# Tuning a minibinder against a zinc ribbon protein

The target is a zinc ribbon domain-containing protein from Verrucomicrobiota.

Target sequence (possibly one domain of the protein): MGRSYWYECSRCGYRAKVSGRPDRGFNFFVQTIVCRDCKELYDAVTRVKLPVEPPTPKIVGDWRPLHLQQRPRFLTAPPTFQAALNRLLYTGSPRLRWQEFKPQCPVSAKHKVVAWTEADKCPRCGTHLDKSVLPYRIWD

Starting binder sequence: MDEEIKEEIIEIVKEVMRKYPNLSTSYQFYIVLLRVVERFRGEIKSEEKMQSALTFGINQLYELILEERQ

Here is the predicted structure of the unmutated complex.
Amino acid sequence: MGRSYWYECSRCGYRAKVSGRPDRGFNFFVQTIVCRDCKELYDAVTRVKLPVEPPTPKIVGDWRPLHLQQRPRFLTAPPTFQAALNRLLYTGSPRLRWQEFKPQCPVSAKHKVVAWTEADKCPRCGTHLDKSVLPYRIWD
Amino acid sequence: MDEEIKEEIIEIVKEVMRKYPNLSTSYQFYIVLLRVVERFRGEIKSEEKMQSALTFGINQLYELILEERQ
């Protein structure tokens, strides 16, 4: 399960909501980075479970209704999540594999980013960031 | 990243929050990631640019959730 925390700089007032460490949900991983160009903290997506080969639109002879595919694979997920996945995967049983990504800035892939952890400094003024006692949000 | 792409990702995030308000944050994140890949796999050829787009979507969801909490 992933956890996001408030980080606040008491000197300059900078605030960020990030995990502060490598973290994950069921289907994706994040890592906190600092963008040197934006002077911002982000949680960068580092792995995602994605369709590697999109289903061909001309699958002939062996067809599966999407609702049947949904029921066996997603019975433990909430119904609205299963409905969202069903619409995205409706064209068959796509092969899902972990895709790894090198961390990049969400503003521009040309920006310089570095891994950031809770032991590191405020990106704006270089002083310590105070981490919240409790997670701002827990996510699975 | 192109401003048009950023605007489309923002709309994807807003739509996921509107359509699936009762899903956990992690499920909302994953749906945003899947929607971004689905929308842009034919237009964004660079893995670096695709990763930047995915990270943008996640951080936009963070910002919008923060605004709701106030």

Every structure and outcome here is a model's prediction of the interface, and none comes from a lab measurement.

## 1. What does E63->D do in the binder's fourth helix?

Prediction: E63->D is roughly harmless. E63 has no stable partner, while the shorter D63 forms a salt bridge with target K17. That new pairing brings no clear advantage, so the starting design remains the parent, the best design so far and the basis of the next mutant.

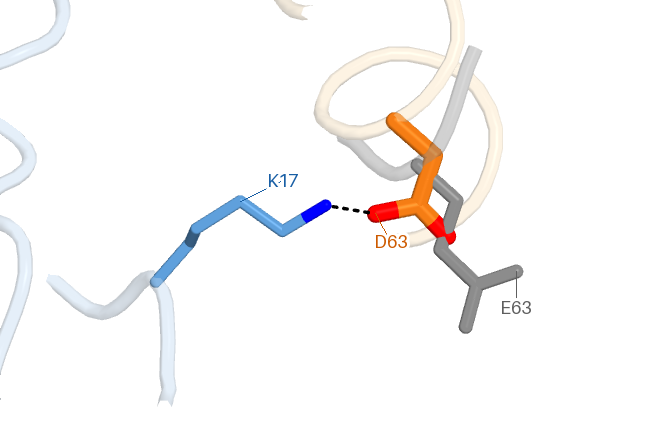
E63->D beside target K17, with the old side chain in gray, the new one in orange and the target in blue. The close-ups each come from a single predicted structure, whose polar contacts are dashed; the description keeps to bonds found in a majority of the models.

## 2. How do L54->K, F56->Y and I65->V fare together?

Prediction: This trio is predicted to impair binding, and it is dropped. In the parent's third helix, L54 rests on target F101 and F56 on target P106, while I65 only grazes target Y136 and R137. The mutant has no reliable pose. A charge against F101 is a plausible cause, though the substitutions cannot be separated.

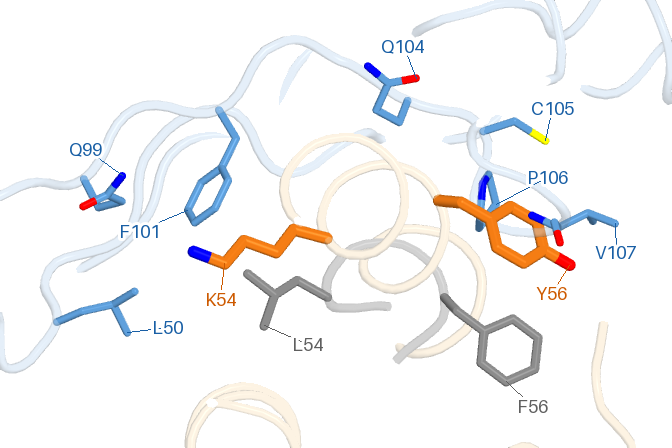
F56->Y and L54->K overlaid on the parent's pose, near target F101 and P106.

## 3. What happens with F29->R in the second helix?

Prediction: With F29->R, predicted affinity falls sharply. The parent's phenylalanine lies against target F28 and W139, and the model cannot place the arginine mutant with confidence. This aromatic patch probably offers a charged group too little in return for the water it would lose. The parent stays.

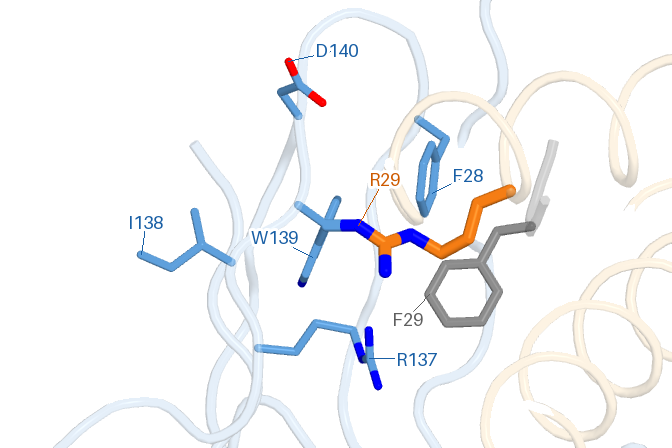
F29->R with target F28 and W139.

## 4. What comes of S52->M in the third helix?

Prediction: S52->M is predicted to improve binding. Serine hydrogen-bonds to the backbone of target C105, whereas methionine stretches across Q104, P106, S108 and A109 in the same loop. Binder M50 also meets target F101, although binder Q51 stops packing against target Q104. Covering the loop appears to be worth more than serine's hydrogen bond. This mutant becomes the parent.

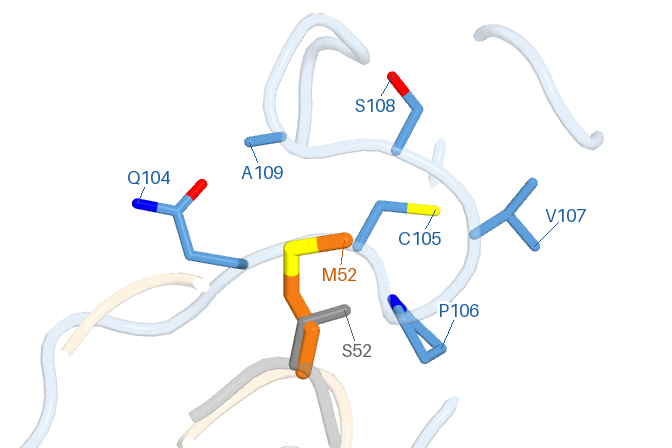
S52->M along the target loop from Q104 to A109.

## 5. What is the effect of I31->V, V37->E and L54->D?

Prediction: The mutant is predicted to bind far more weakly and is discarded. In the parent, I31 touches target F81 and A84, V37 touches target L50, and L54 sits against target V45 and F101. No trustworthy pose emerges after the change. Placing acids against these nonpolar surfaces is probably costly, though trimming I31 may contribute.

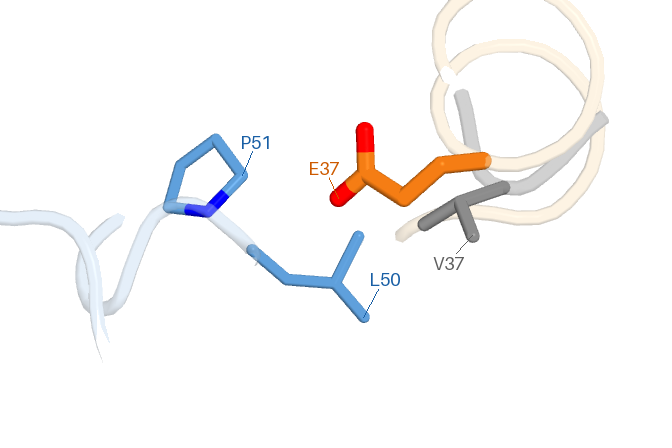
V37->E overlaid on the parent's pose, beside target L50 and P51.

## 6. Where do R41->M and M52->R lead?

Prediction: Predicted binding is reduced, so the pair is not kept. Binder position 41 has no lasting contact either way. R52 still follows the target loop and hydrogen-bonds to Q104, but no longer covers S108. Elsewhere, binder E47 gains a hydrogen bond to target Q99, and binder L23 leaves target T80 and F81. The new polar bonds may not repay the lost packing.

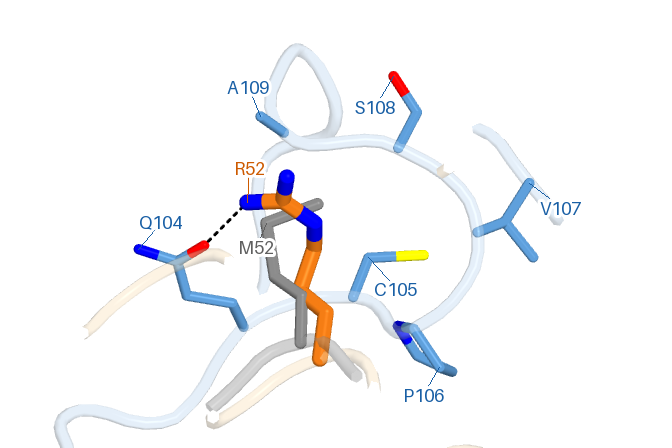
M52->R with target residues Q104 to A109.

## 7. What does T55->S change in the third helix?

Prediction: T55->S is predicted to be harmful. Both residues hydrogen-bond to the backbone of target V45, but only threonine also packs against target A44 and P106. Serine lacks just a methyl group, which suggests that this small piece of nonpolar surface matters. T55 stays.

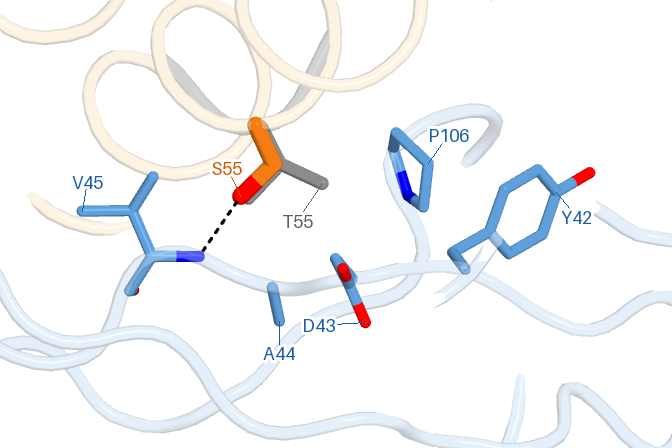
T55->S among target A44, V45 and P106.

## 8. How does the binder respond to R35->E, E38->S and N59->G?

Prediction: Predicted affinity falls, and the parent stands. E35 only brushes target L88, where R35 packs. S38 gives up the hydrogen bond from E38 to target Y90. G59 loses both the asparagine's packing on target Y42 and its hydrogen bond to the D43 backbone. Each substitution thins the interface, so the cost may be shared.

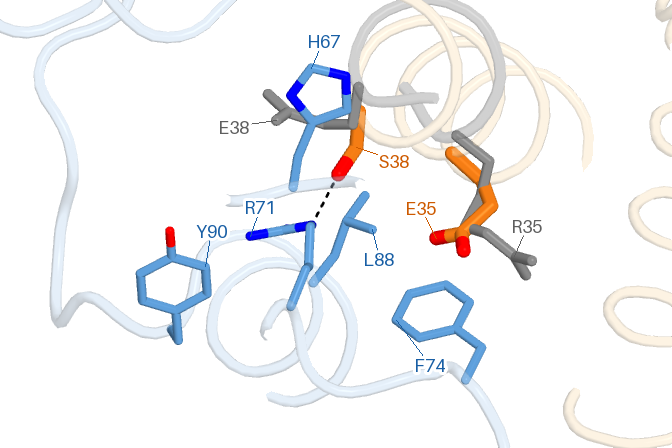
E38->S and R35->E near target H67, L88 and Y90.

## 9. What follows from L23->Q and L33->I?

Prediction: Together they are predicted to impair binding, and the mutant is set aside. In the binder's loop, Q23 abandons the leucine's contacts with target T80 and F81. I33 keeps its packing on target F28 and V48. Binder Y30 and I31 also come off target F81, so a looser hold on that helix may be responsible, though either substitution could cause it.

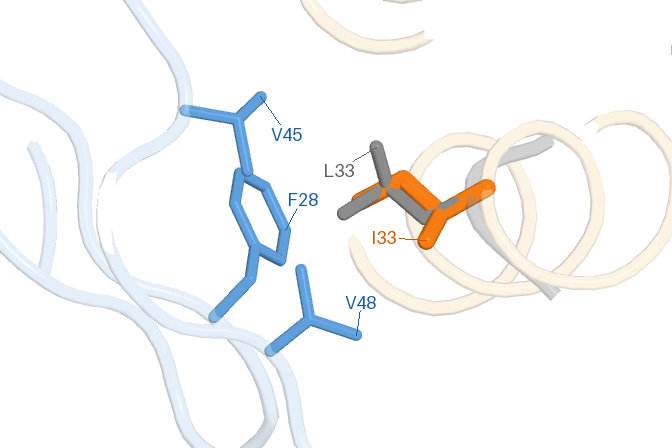
L33->I with target F28, V45 and V48.

## 10. What about L23->F with I58->A?

Prediction: This pair is predicted to be very harmful and goes no further. The parent's L23 meets target T80 and F81, and its I58 meets target V45. The mutant's placement is too uncertain to interpret. A bulky ring could crowd the first site, or alanine could leave a gap at the second.

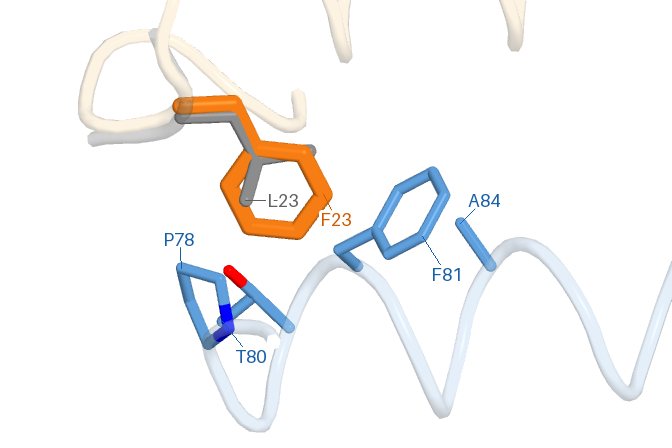
L23->F overlaid on the parent's pose, near target T80, F81 and A84.

## 11. How do L23->Y, S26->E and F29->L play out?

Prediction: Predicted binding is essentially unchanged, so the parent remains. Y23 leaves target T80 and F81 and just skims L89. E26 trades serine's hydrogen bond to the target D140 backbone for bonds to the backbone of target F26 and N27. L29 still packs against target F28 and W139, suggesting that an aliphatic side chain can serve there. Gains and losses may cancel.

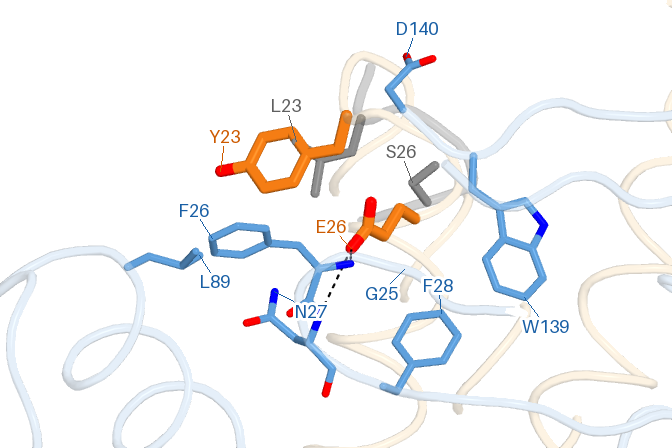
S26->E and L23->Y with target F26, N27, L89 and D140.

## 12. What does L33->Q do in the second helix?

Prediction: The L33->Q mutant is predicted to bind more weakly. Leucine nestles against target F28 and V48. With glutamine, the binder adopts a different pose, in which Q33 makes only glancing contact with target L50, Q99 and F101. A polar amide seems poorly suited to leucine's greasy site, and L33 is retained.

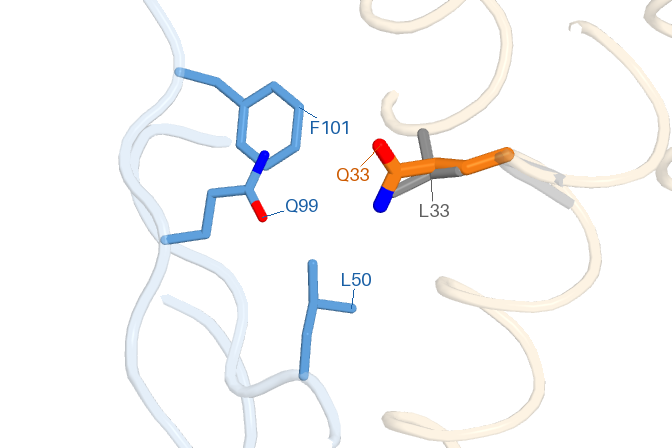
L33->Q near target L50, Q99 and F101, with the parent overlaid on the mutant's pose.

## 13. What is the result of F29->Y?

Prediction: F29->Y is predicted to be about neutral. Tyrosine keeps the packing against target F28 and W139, although binder Y62 loses its hydrogen bond to target S4. Unlike arginine, tyrosine preserves the ring, which probably explains the tolerance. The parent keeps F29.

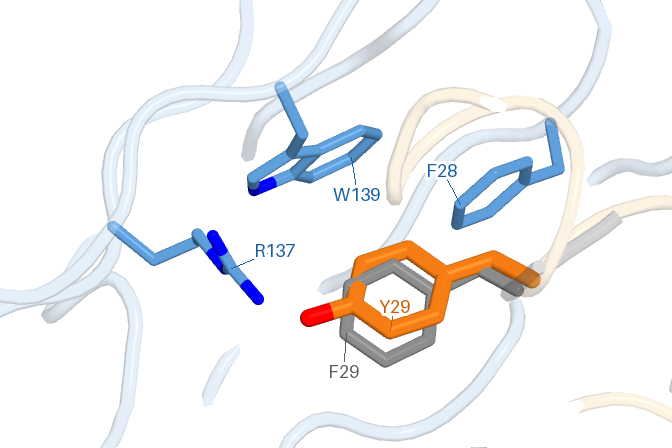
F29->Y beside target F28, R137 and W139.

## 14. How does F56->V fare in the third helix?

Prediction: Predicted binding is greatly reduced by F56->V, which is not carried forward. Valine actually packs against target P106, which F56 hardly reaches in this parent. The binder shifts, however, with L23 leaving target T80 and F81, and Y20 moving from target A84 to L89. These contacts do not readily explain so large a loss.

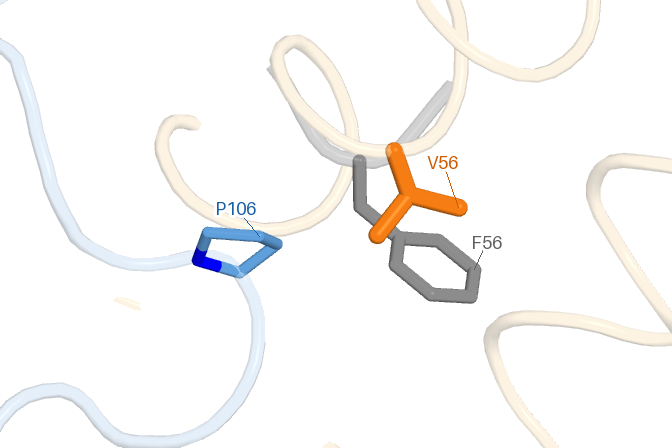
F56->V next to target P106.

## 15. What happens when L23->Q is paired with I58->P?

Prediction: Predicted affinity rises. The pose shifts, and P58 in the fourth helix meets target V30, whereas I58 lies on target V45. Q23 again makes no stable contact. Binder Y20 and Y27 settle on target L89, while binder T25 loses its hydrogen bond to target R137.

Proline restricts the backbone and is often tolerated near the start of a helix, so it may encourage the new seating. Neither substitution is tested alone, however. This mutant is the new parent.

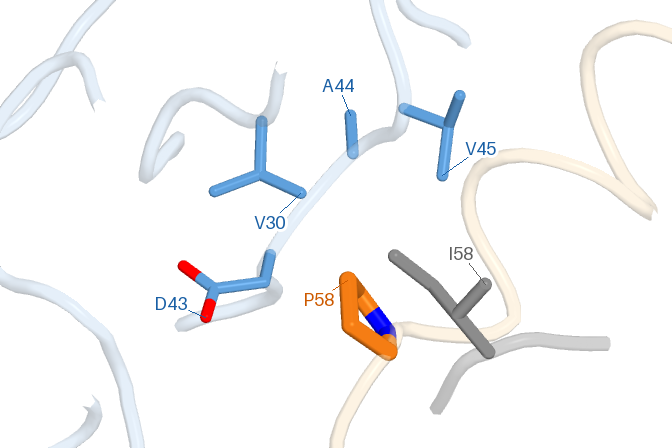
I58->P with target V30, D43, A44 and V45.

## 16. What do E47->L, F56->H and L66->E do together?

Prediction: They are predicted to impair binding severely, leaving the parent in place. Binder position 47 stays off the target, and H56 gains contact with target P106. E66 forms a salt bridge with target R137, but binder E63 loses its own, so the pairing simply changes hands. The contacts give no clear reason for the size of the drop.

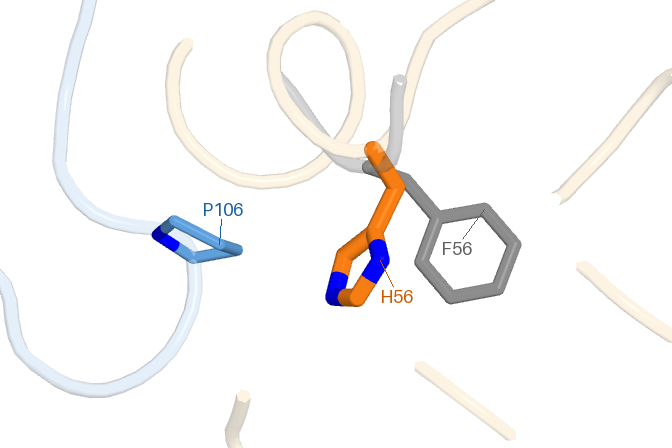
F56->H beside target P106.

## 17. What is the outcome of M1->R, F29->Q and Y30->F?

Prediction: Predicted affinity drops steeply, and the mutant is rejected. In the parent, M1 touches target P106 and F29 touches target F28. Y30 packs against target N27, K49 and L88 and hydrogen-bonds to the K49 backbone. The mutant yields no dependable pose. Making position 29 polar and removing the hydroxyl of Y30 are both plausible causes, and R1 cannot be ruled out.

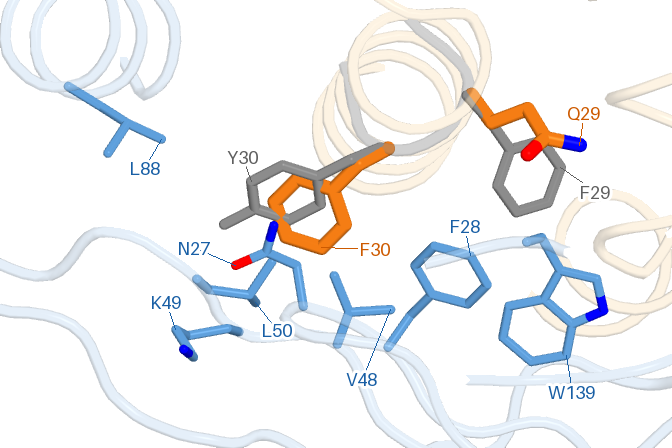
Y30->F and F29->Q overlaid on the parent's pose, near target F28, K49 and L88.

## 18. How do E38->N, Q51->N and N59->D affect the interface?

Prediction: This mutant is predicted to bind much more tightly. N38 keeps contact with target F81 but lets go of Q82. N51 preserves glutamine's packing on target K102 and Q104, along with the hydrogen bond to Q104.

The largest contact change is in the fourth helix. N59 merely rests against target K17, whereas D59 forms salt bridges with target K17 and R137 and packs on Y136. Binder Y62 also gains a hydrogen bond to the target D140 backbone. Matching an acid to this basic patch is the likeliest explanation, though no mutant isolates it. All three substitutions are kept.

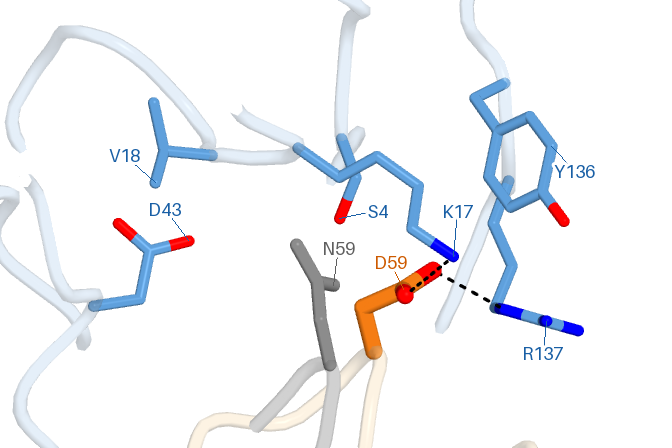
N59->D with target K17, Y136 and R137.

## What the predictions favor against this target

The last mutant is the best overall, with a confidently modelled interface and predicted binding far better than the start. It carries L23->Q, E38->N, Q51->N, S52->M, I58->P and N59->D.

Final binder sequence: MDEEIKEEIIEIVKEVMRKYPNQSTSYQFYIVLLRVVNRFRGEIKSEEKMNMALTFGPDQLYELILEERQ

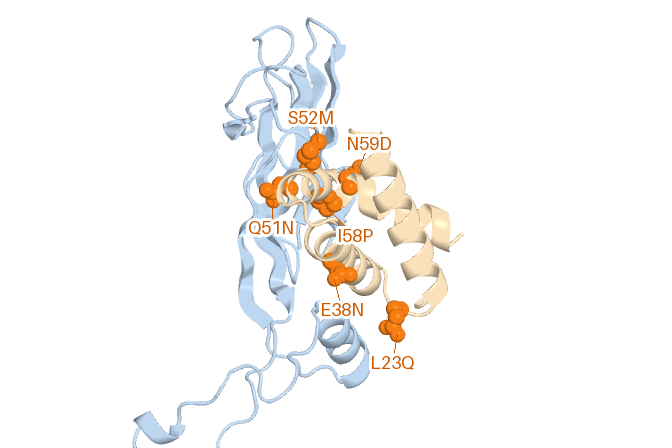
The final complex, with the target in pale blue, the binder in pale orange and the side chains that differ from the start as orange spheres.

Along the binder's second helix, the predictions favor hydrophobic side chains. F29 and L33 cover target F28, while I31, L34 and V37 meet the surface formed by target L50, L85, L89 and F101. Y30 adds a hydrogen bond to the target K49 backbone. Position 29 accepts tyrosine and, alongside other substitutions, leucine.

In the third helix, they favor methionine at 52 to span the target's P106 loop, and threonine at 55 for its combination of hydroxyl and methyl. L54 supplies nonpolar packing against target V45 and F101.

In the fourth helix, the favored arrangement sets P58 against target F28, V30 and W139, with the acids D59 and E63 facing target K17 and R137. Support for P58 and D59 comes only from combined substitutions.

The predictions argue against arginine at binder position 29, glutamine at 33, serine at 55 and valine at 56. Charges at 37 and 54 also look risky, although they appear only in combinations. A new salt bridge alone does not ensure better predicted binding, so the safer course is to add one while keeping the hydrophobic surfaces covered.